# Supplementary Note: Side-Chain Changes in a Nanobody Interface with a GSKIP Domain-Containing Protein

The target is the GSKIP domain-containing protein from Dictyostelium.

Target sequence: MNNFKEEIDDAINDIEYGVEKVELVLDHPISEINHVAVIKTNTKDNLELLIKMSLVDGYSIIEYINKTKDTQLEEGLDFQKSFDSLPNLLMYYSPEFQKQFGLKLFERLSNIKS

Starting binder, a nanobody, with both chains numbered sequentially from their first residue: QVQLVESGGGLVQAGGSLRLSCAASERTSGRFIMGWFRQAPGKEREFVAAIIWYEDSTDYADSVKGRFTISRDNNKNTISLQMNSLKPEDTAVYYCAAIIVRNGSLRGISYGHWGQGTQVTVSS

In silico complex, binder last:
Amino acid sequence: MNNFKEEIDDAINDIEYGVEKVELVLDHPISEINHVAVIKTNTKDNLELLIKMSLVDGYSIIEYINKTKDTQLEEGLDFQKSFDSLPNLLMYYSPEFQKQFGLKLFERLSNIKS
Amino acid sequence: QVQLVESGGGLVQAGGSLRLSCAASERTSGRFIMGWFRQAPGKEREFVAAIIWYEDSTDYADSVKGRFTISRDNNKNTISLQMNSLKPEDTAVYYCAAIIVRNGSLRGISYGHWGQGTQVTVSS
Repeated sequence: MNNFKEEIDDAINDIEYGVEKVELVLDHPISEINHVAVIKTNTKDNLELLIKMSLVDGYSIIEYINKTKDTQLEEGLDFQKSFDSLPNLLMYYSPEFQKQFGLKLFERLSNIKS
Repeated sequence: QVQLVESGGGLVQAGGSLRLSCAASERTSGRFIMGWFRQAPGKEREFVAAIIWYEDSTDYADSVKGRFTISRDNNKNTISLQMNSLKPEDTAVYYCAAIIVRNGSLRGISYGHWGQGTQVTVSS
């Protein structure tokens, strides 16, 4: 039984609320490697990230396109850095994702009853 | 492992102020949020305020907005709750909590630890 597709779906669902768009890239050459997928994410920072998801190596950025004239976001990109989850990758690189995470978390917390 | 210690509770007259503090025994490197909850006798525990350590983003329960301010000090291992314009209905045990978010996922929220609580009593 192969759960890799479920892990891809879970990863996408974990970040969808906080980005402009996220999708699985079906025909990327590196996704021919066993248990490797490529996920494209357009952040609310106007940054397009191509992200490698690997069961062995975790999540890392393989390409980016900065669709703004603001180059500050590019200065922090580290193609050798790997993350244990897609949300953690976006927390590190996307200020707008951090904001959306905070808003969702506060919404949940404000509705807690004992 | 995080241990939380609240302080600053006490007896105060309506309209008065108190400042609560919560010290964490160590900084965690994970994703976490610190906050305050309160529980009055015979009532359910309710959310009061929270702060996210990344951006110092804050949120408050409607019943305390404008009167309470949550902040983090320069140490970053301590949060405070400034409570102004206190009312008798603010009387409760106030608990500090560290909220851990596993893998950055909203599906993995857990309350990591709770303090022992500190009593706040507001008399008329």

Structures and binding effects alike are computed, not measured: each effect is a call based on how a structure prediction model rates the interface.

## CDR3 against the target's helices

The first variant carries I109F. In the starting design, which is the first working design, Ile109 lies late in the binder's CDR3 and rests against the target's helical residues Leu105 and Arg108. Relative to the working design, I109F is likely detrimental to binding the target, and Ile109 is kept. Phe109 still meets Arg108 but loses Leu105. The stiff, bulky ring may simply be harder to seat here than the branched isoleucine.

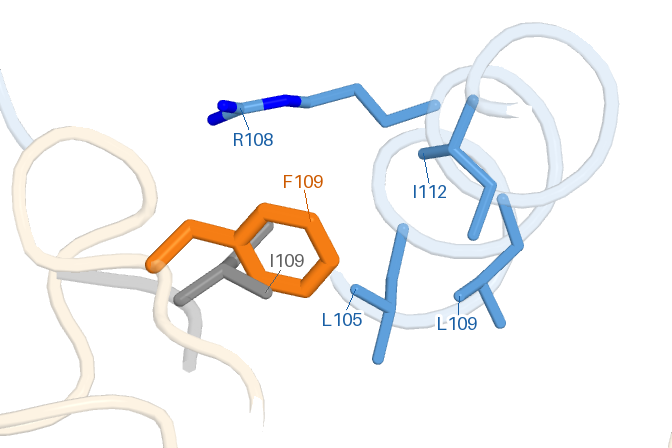
Close-up of I109F with target residues Leu105, Arg108, Leu109 and Ile112; the old side chain is gray, the new one orange and the target's residues blue. In every panel, a dashed line is a polar contact in that particular model; the text goes by what most predictions agree on, which may be fewer bonds.

The next variant carries S105G, in the middle of CDR3. Ser105 hydrogen-bonds to the target's Asp14, an acidic helical residue. Relative to the working design, S105G is predicted to make the binder a much poorer binder of the target, and it is dropped. The model no longer finds a placement for Gly105 that it trusts. Glycine has no side chain to offer Asp14 and also loosens the loop, which probably explains the loss.

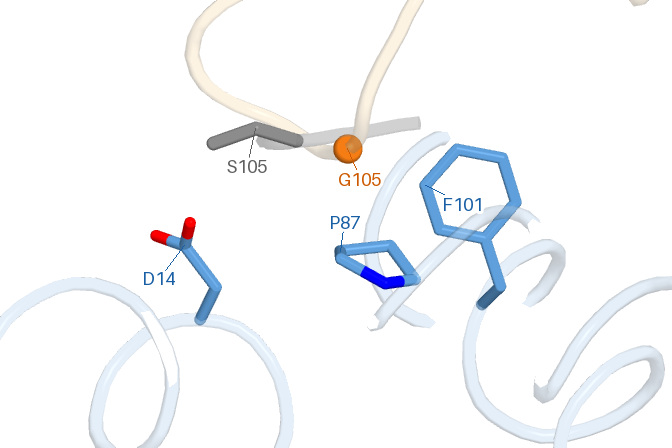
Close-up of S105G with target residues Asp14, Pro87 and Phe101.

I109K returns to the position that touches the target's Leu105 and Arg108, this time replacing isoleucine with a long, charged side chain. I109K and binding to the target. Predicted direction: none. The working design stays as it is. Lys109 has no lasting contact with the target, and the binder's Tyr111 lets go of Ile112. Elsewhere, the binder's Arg31 reaches Phe101, Ile52 reaches Leu105, and the Trp114 side chain hydrogen-bonds to the backbone of Lys113. These gains may offset what is lost, since a flexible lysine can turn away from the surface.

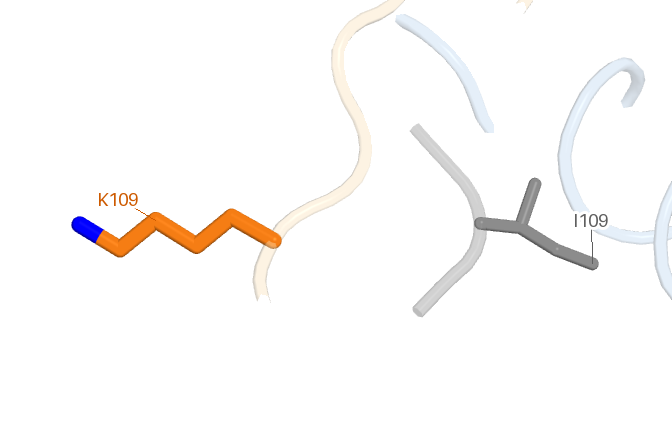
Close-up of I109K, with the old binder laid onto the new pose; no target residue is close enough to be drawn.

L106P changes a central CDR3 residue. Leu106 nestles among the target's Tyr17, Phe101 and Lys104, and its backbone hydrogen-bonds to Arg108. Relative to the working design, L106P is likely to be strongly detrimental to binding the target, so Leu106 remains. No reliable position emerges for Pro106. Proline stiffens the backbone and offers a smaller apolar surface than leucine, and either effect could upset this part of the loop.

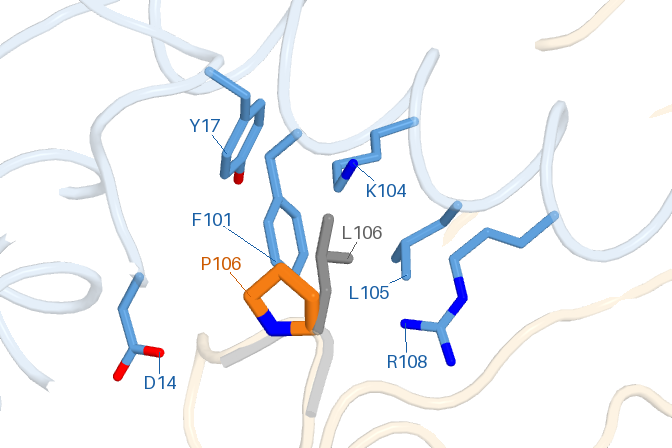
Close-up of L106P with target residues Asp14, Tyr17, Phe101, Lys104, Leu105 and Arg108.

The V101Q variant alters the early part of CDR3, where Val101 presses against the ring of the target's Phe101. Relative to the working design, V101Q is expected to make the binder a far poorer binder of the target, and it is not carried forward. The model cannot place Gln101 with confidence. A polar amide is a poor substitute for a compact apolar group beside an aromatic ring, which is the likely reason.

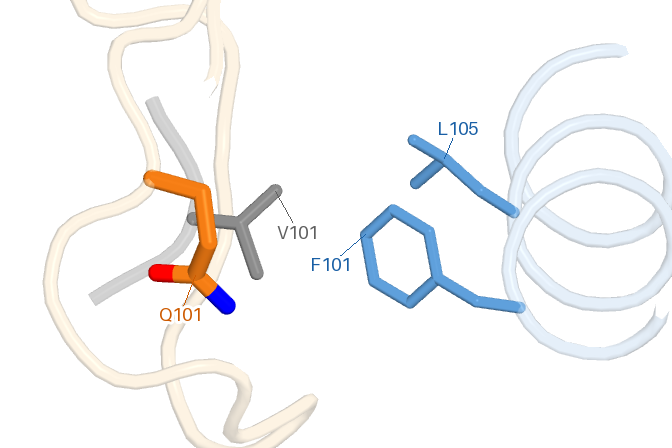
Close-up of V101Q, laid onto the earlier design's pose, with target residues Phe101 and Leu105.

Y111T lies at the end of CDR3. Tyr111 covers the target's Leu109, at the end of a helix, and Ile112, in the loop that follows. Y111T and binding to the target. Predicted direction: none. Tyr111 is retained. Thr111 only grazes Ile112, while the binder's Trp114 picks up a contact with the target's Ser114. That new contact may make up for the smaller side chain, although the contacts alone do not settle it.

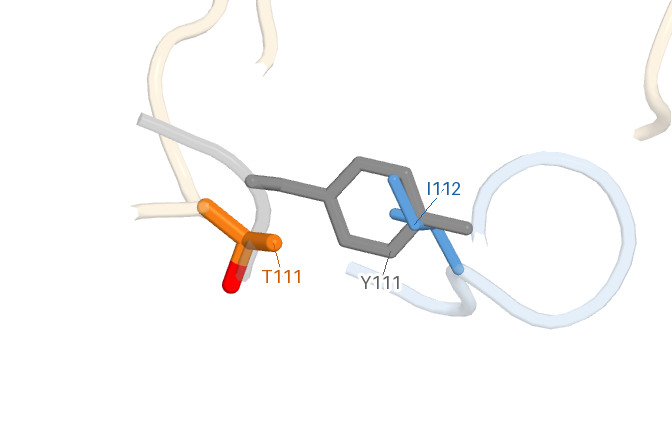
Close-up of Y111T, with the old binder laid onto the new pose and target residue Ile112.

L106Q tests a polar side chain of similar length where Leu106 sits against the target's Tyr17, Phe101 and Lys104. Relative to the working design, L106Q is likely detrimental to binding the target, and leucine stays. Gln106 has no placement the model can vouch for. Its amide is costly to bury among apolar groups, so the loss of greasy surface is a reasonable explanation.

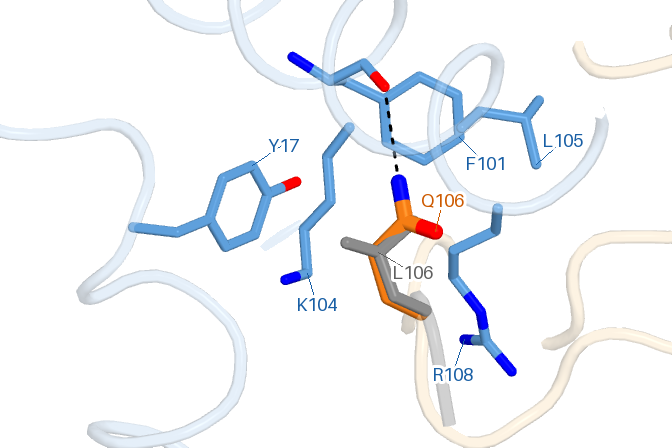
Close-up of L106Q with target residues Tyr17, Phe101, Lys104, Leu105 and Arg108.

G104E adds a long acidic side chain to CDR3. Gly104 has no side chain, and its backbone hydrogen-bonds to the target's Asn88. Relative to the working design, G104E is predicted to make the binder a poorer binder of the target, and Gly104 is kept. The position of Glu104 is too uncertain to read. A long, charged group may be difficult to accommodate beside Pro87, Met91 and Phe101 of the target.

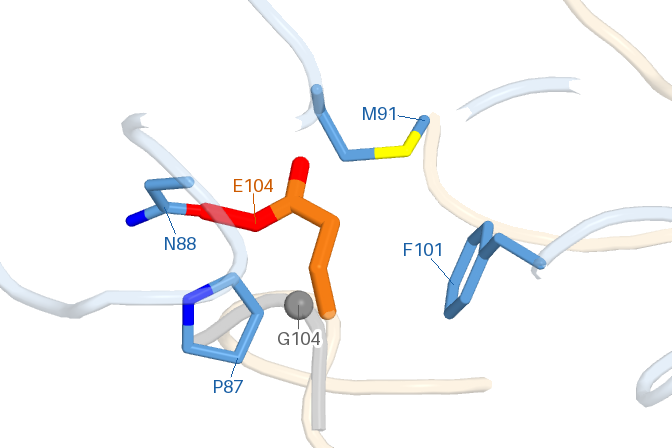
Close-up of G104E with target residues Pro87, Asn88, Met91 and Phe101.

## CDR2 and the end of CDR3

S57T moves to the binder's CDR2, where Ser57 touches the target's helical Phe106. S57T and binding to the target. Predicted direction: none. The working design keeps serine. Thr57 holds the same contact with Phe106. The added methyl group is small, and the surface seems to tolerate it without gaining from it.

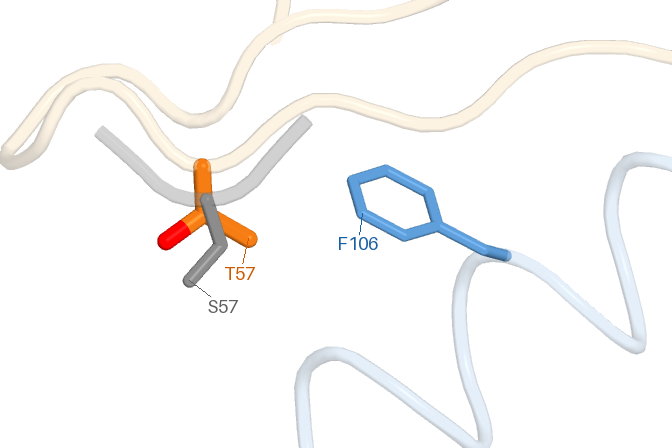
Close-up of S57T with target residue Phe106.

Y111V places a small apolar side chain where Tyr111 spans the target's Leu109 and Ile112. Relative to the working design, Y111V is likely beneficial for binding the target, and it is carried forward. Val111 keeps Ile112 but gives up Leu109, while the binder's Glu44 gains a salt bridge with Lys113. A compact apolar group probably suits Ile112 better than the polar threonine tried earlier, and the new charge pair may also help.

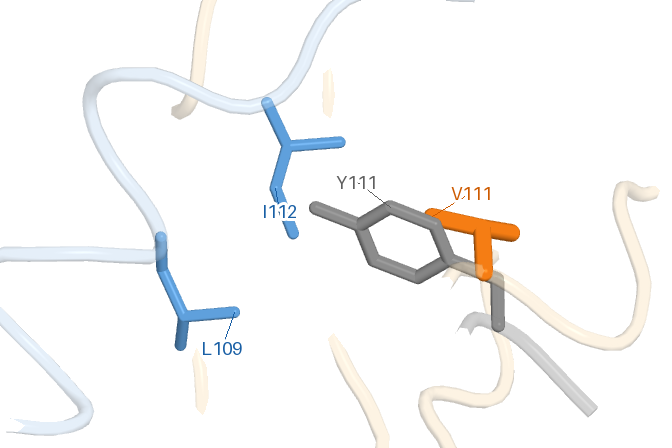
Close-up of Y111V with target residues Leu109 and Ile112.

A50V enlarges a small CDR2 residue that touches the target's Phe106. Relative to the working design, now with Val111, A50V is predicted to make the binder an equivalent binder of the target, so Ala50 stays. Val50 shifts to Leu109. The binder's Tyr54 gains a hydrogen bond to Gln98 and Arg107 settles against Asp14, but Ile52 loses Phe106 and Leu106 loses Tyr17. Gains and losses may roughly cancel.

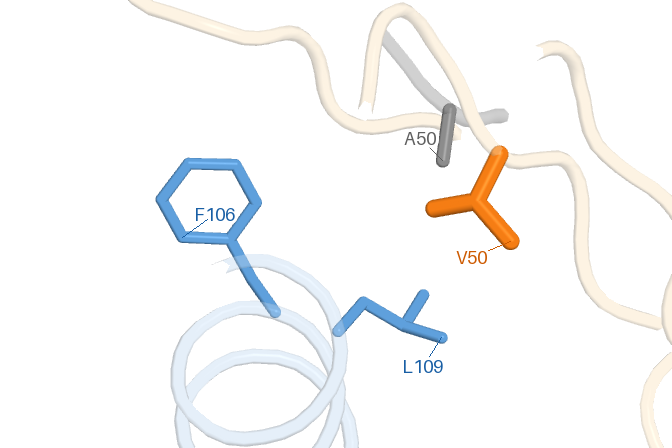
Close-up of A50V with target residues Phe106 and Leu109.

S57V replaces the serine beside the target's Phe106 with an apolar side chain. S57V and binding to the target. Predicted direction: none. It is not adopted. Val57 makes no steady contact with the target, and the neighboring Ile52 also loses Phe106. As threonine is equally neutral here, position 57 probably contributes little.

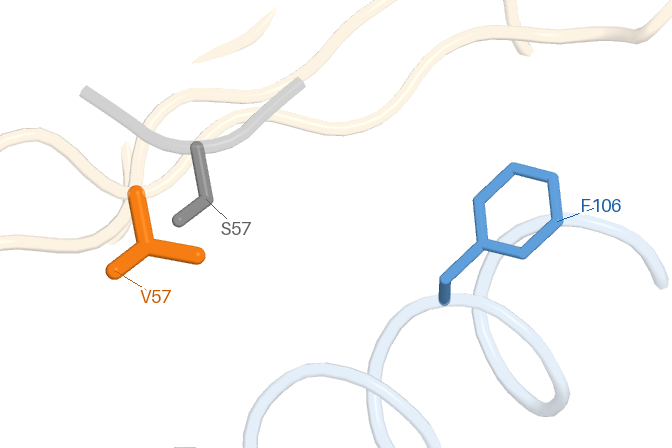
Close-up of S57V with target residue Phe106.

## The middle of CDR3, then the CDR2 face

G104N gives CDR3 a short, uncharged amide. In the working design, Gly104 makes only light contact with the target's Pro87, Asn88 and Phe101. Relative to the working design, G104N is likely beneficial for binding the target, and it becomes part of the working design. Asn104 now lies against Pro87, Met91 and Phe101 and hydrogen-bonds to Asn88. Nearby, the binder's Asn103 gains Ser85 and Asn88, and Arg107 forms a salt bridge with Asp10. Val101 loses Phe101 and Ile109 loses Leu105. An amide is short enough to fit and polar enough to pair with Asn88, which likely outweighs those losses.

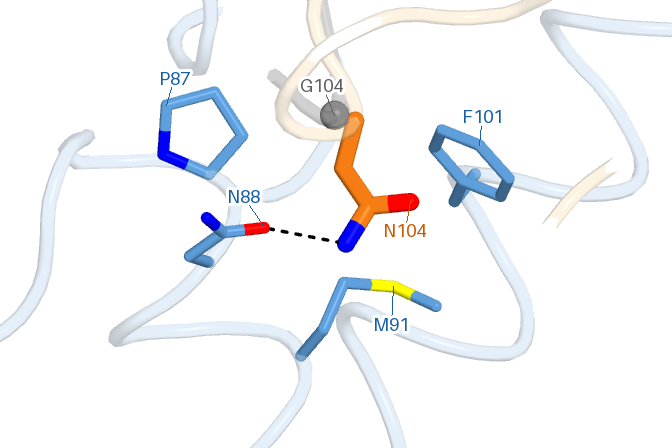
Close-up of G104N with target residues Pro87, Asn88, Met91 and Phe101.

I52E exchanges an apolar CDR2 residue for an acidic one. Ile52 rests on the target's Leu105 and Phe106. Relative to the working design, I52E is predicted to make the binder a poorer binder of the target, and Ile52 is kept. Glu52 merely brushes Gly102. The binder's Ile33 gains Phe106 and Leu109, but Phe37 trades Ile112 for Leu109, Phe47 leaves Leu109, and the Glu44 salt bridge with Lys113 disappears. Losing apolar cover over Leu105 and Phe106 is the probable cost.

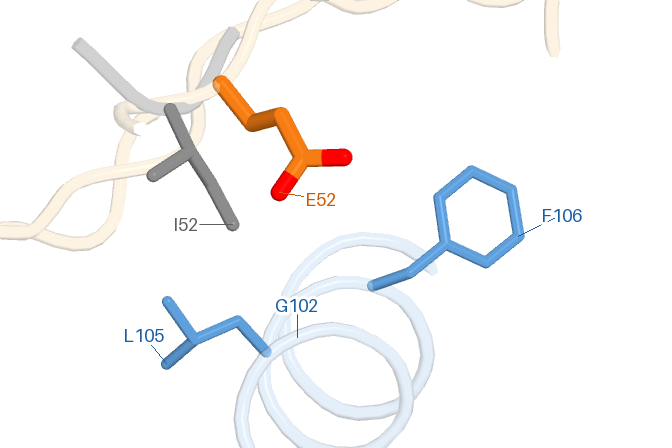
Close-up of I52E with target residues Gly102, Leu105 and Phe106.

D59Y puts an aromatic side chain at the end of CDR2, where Asp59 touches the target's Phe106. D59Y and binding to the target. Predicted direction: upward. Tyr59 joins the working design. It covers Gly102 and Leu105 as well as Phe106. A broad aromatic ring suits this apolar patch better than a small acid, which is the likely source of the gain.

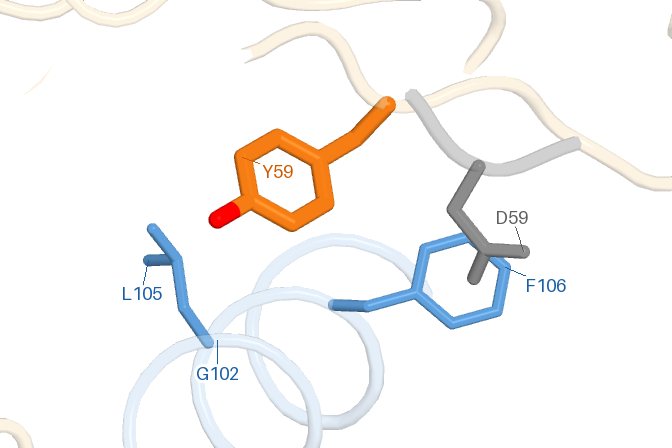
Close-up of D59Y with target residues Gly102, Leu105 and Phe106.

I52E is tried again, now beside Tyr59; here Ile52 contacts the target's Leu105. Relative to the working design, I52E is likely beneficial for binding the target, and this time it is carried forward. Glu52 just skims Leu105, and the binder's Trp114 gains Ser114. Yet Tyr59 loses Gly102, and both Ile99 and Ile109 lose Leu109. These contacts do not explain the improvement. Tyr59 may supply the apolar cover that Ile52 gave before, making its loss less costly.

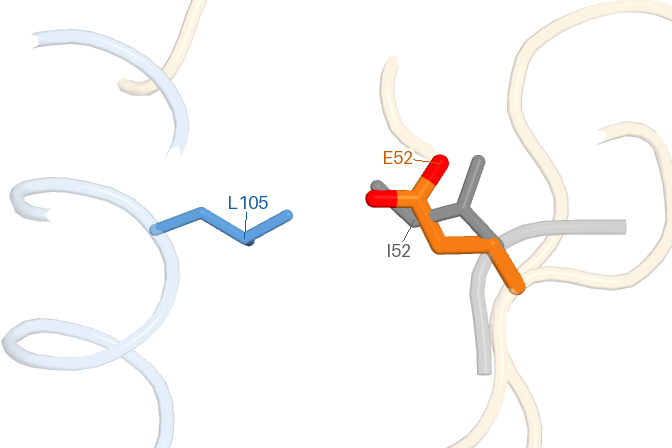
Close-up of I52E, tried beside Tyr59, with target residue Leu105.

N104P replaces the CDR3 asparagine that lies against the target's Pro87, Met91 and Phe101 and hydrogen-bonds to Asn88. Relative to the working design, N104P is expected to make the binder a far poorer binder of the target, and Asn104 stays. The model finds no trustworthy position for Pro104. Proline cannot replace the side-chain amide and also stiffens the loop, a likely double penalty.

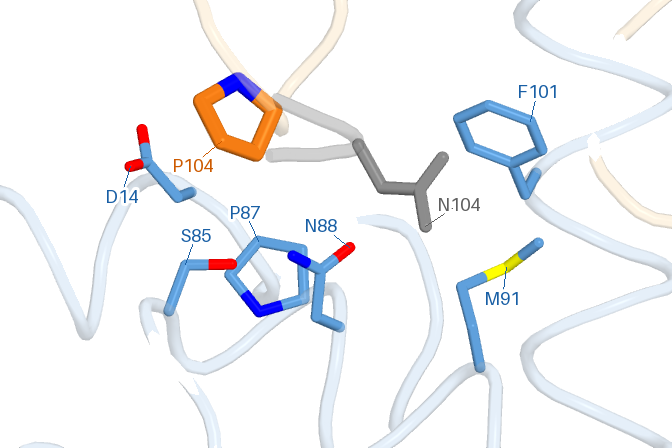
Close-up of N104P with target residues Asp14, Ser85, Pro87, Asn88, Met91 and Phe101.

## The complete interface

The best design combines Y111V, G104N, D59Y and I52E, and is predicted to bind far better than the starting nanobody.

Final binder sequence: QVQLVESGGGLVQAGGSLRLSCAASERTSGRFIMGWFRQAPGKEREFVAAIEWYEDSTYYADSVKGRFTISRDNNKNTISLQMNSLKPEDTAVYYCAAIIVRNNSLRGISVGHWGQGTQVTVSS

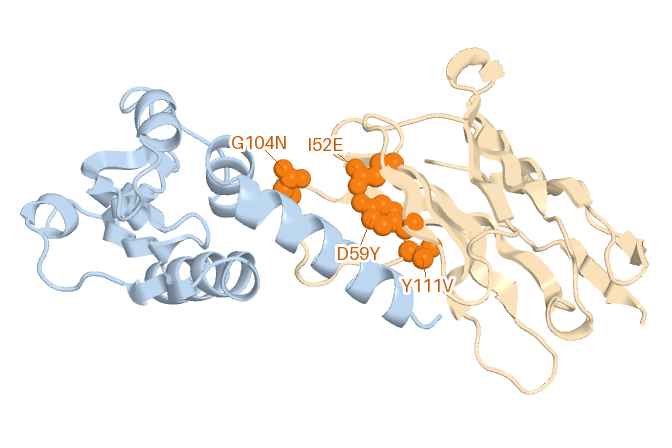
The whole final complex, with the target pale blue, the binder pale orange and the side chains that differ from the start shown as orange spheres.

## What this target wants from a binder

The predictions favor a CDR3 that meets the target's helices with a precise mix of polar and apolar groups. Position 104 favors a short amide that can pair with the target's Asn88; glutamate and proline both fare worse. Ser105 is best kept for its hydrogen bond to Asp14, and Arg107 forms salt bridges with Asp10 and Asp14 in the final model, though it is never varied. Position 106 favors leucine over glutamine or proline. Val101 is also best left apolar, although glutamine is its only tested replacement, and that test predates Asn104.

At the end of CDR3, a compact apolar residue at 111 suits the target's Ile112, whereas threonine brings no gain. Position 109 tolerates lysine but not phenylalanine, so bulk there is a risk.

On the CDR2 side, an aromatic residue at 59 favors the patch formed by Leu105 and Phe106. Glutamate at 52 is favorable only once that tyrosine is present, so the two positions should be considered together. Positions 50 and 57 offer little by the changes tried. Above all, the predictions advise against proline or a mismatched polar group in the central CDR3 contacts.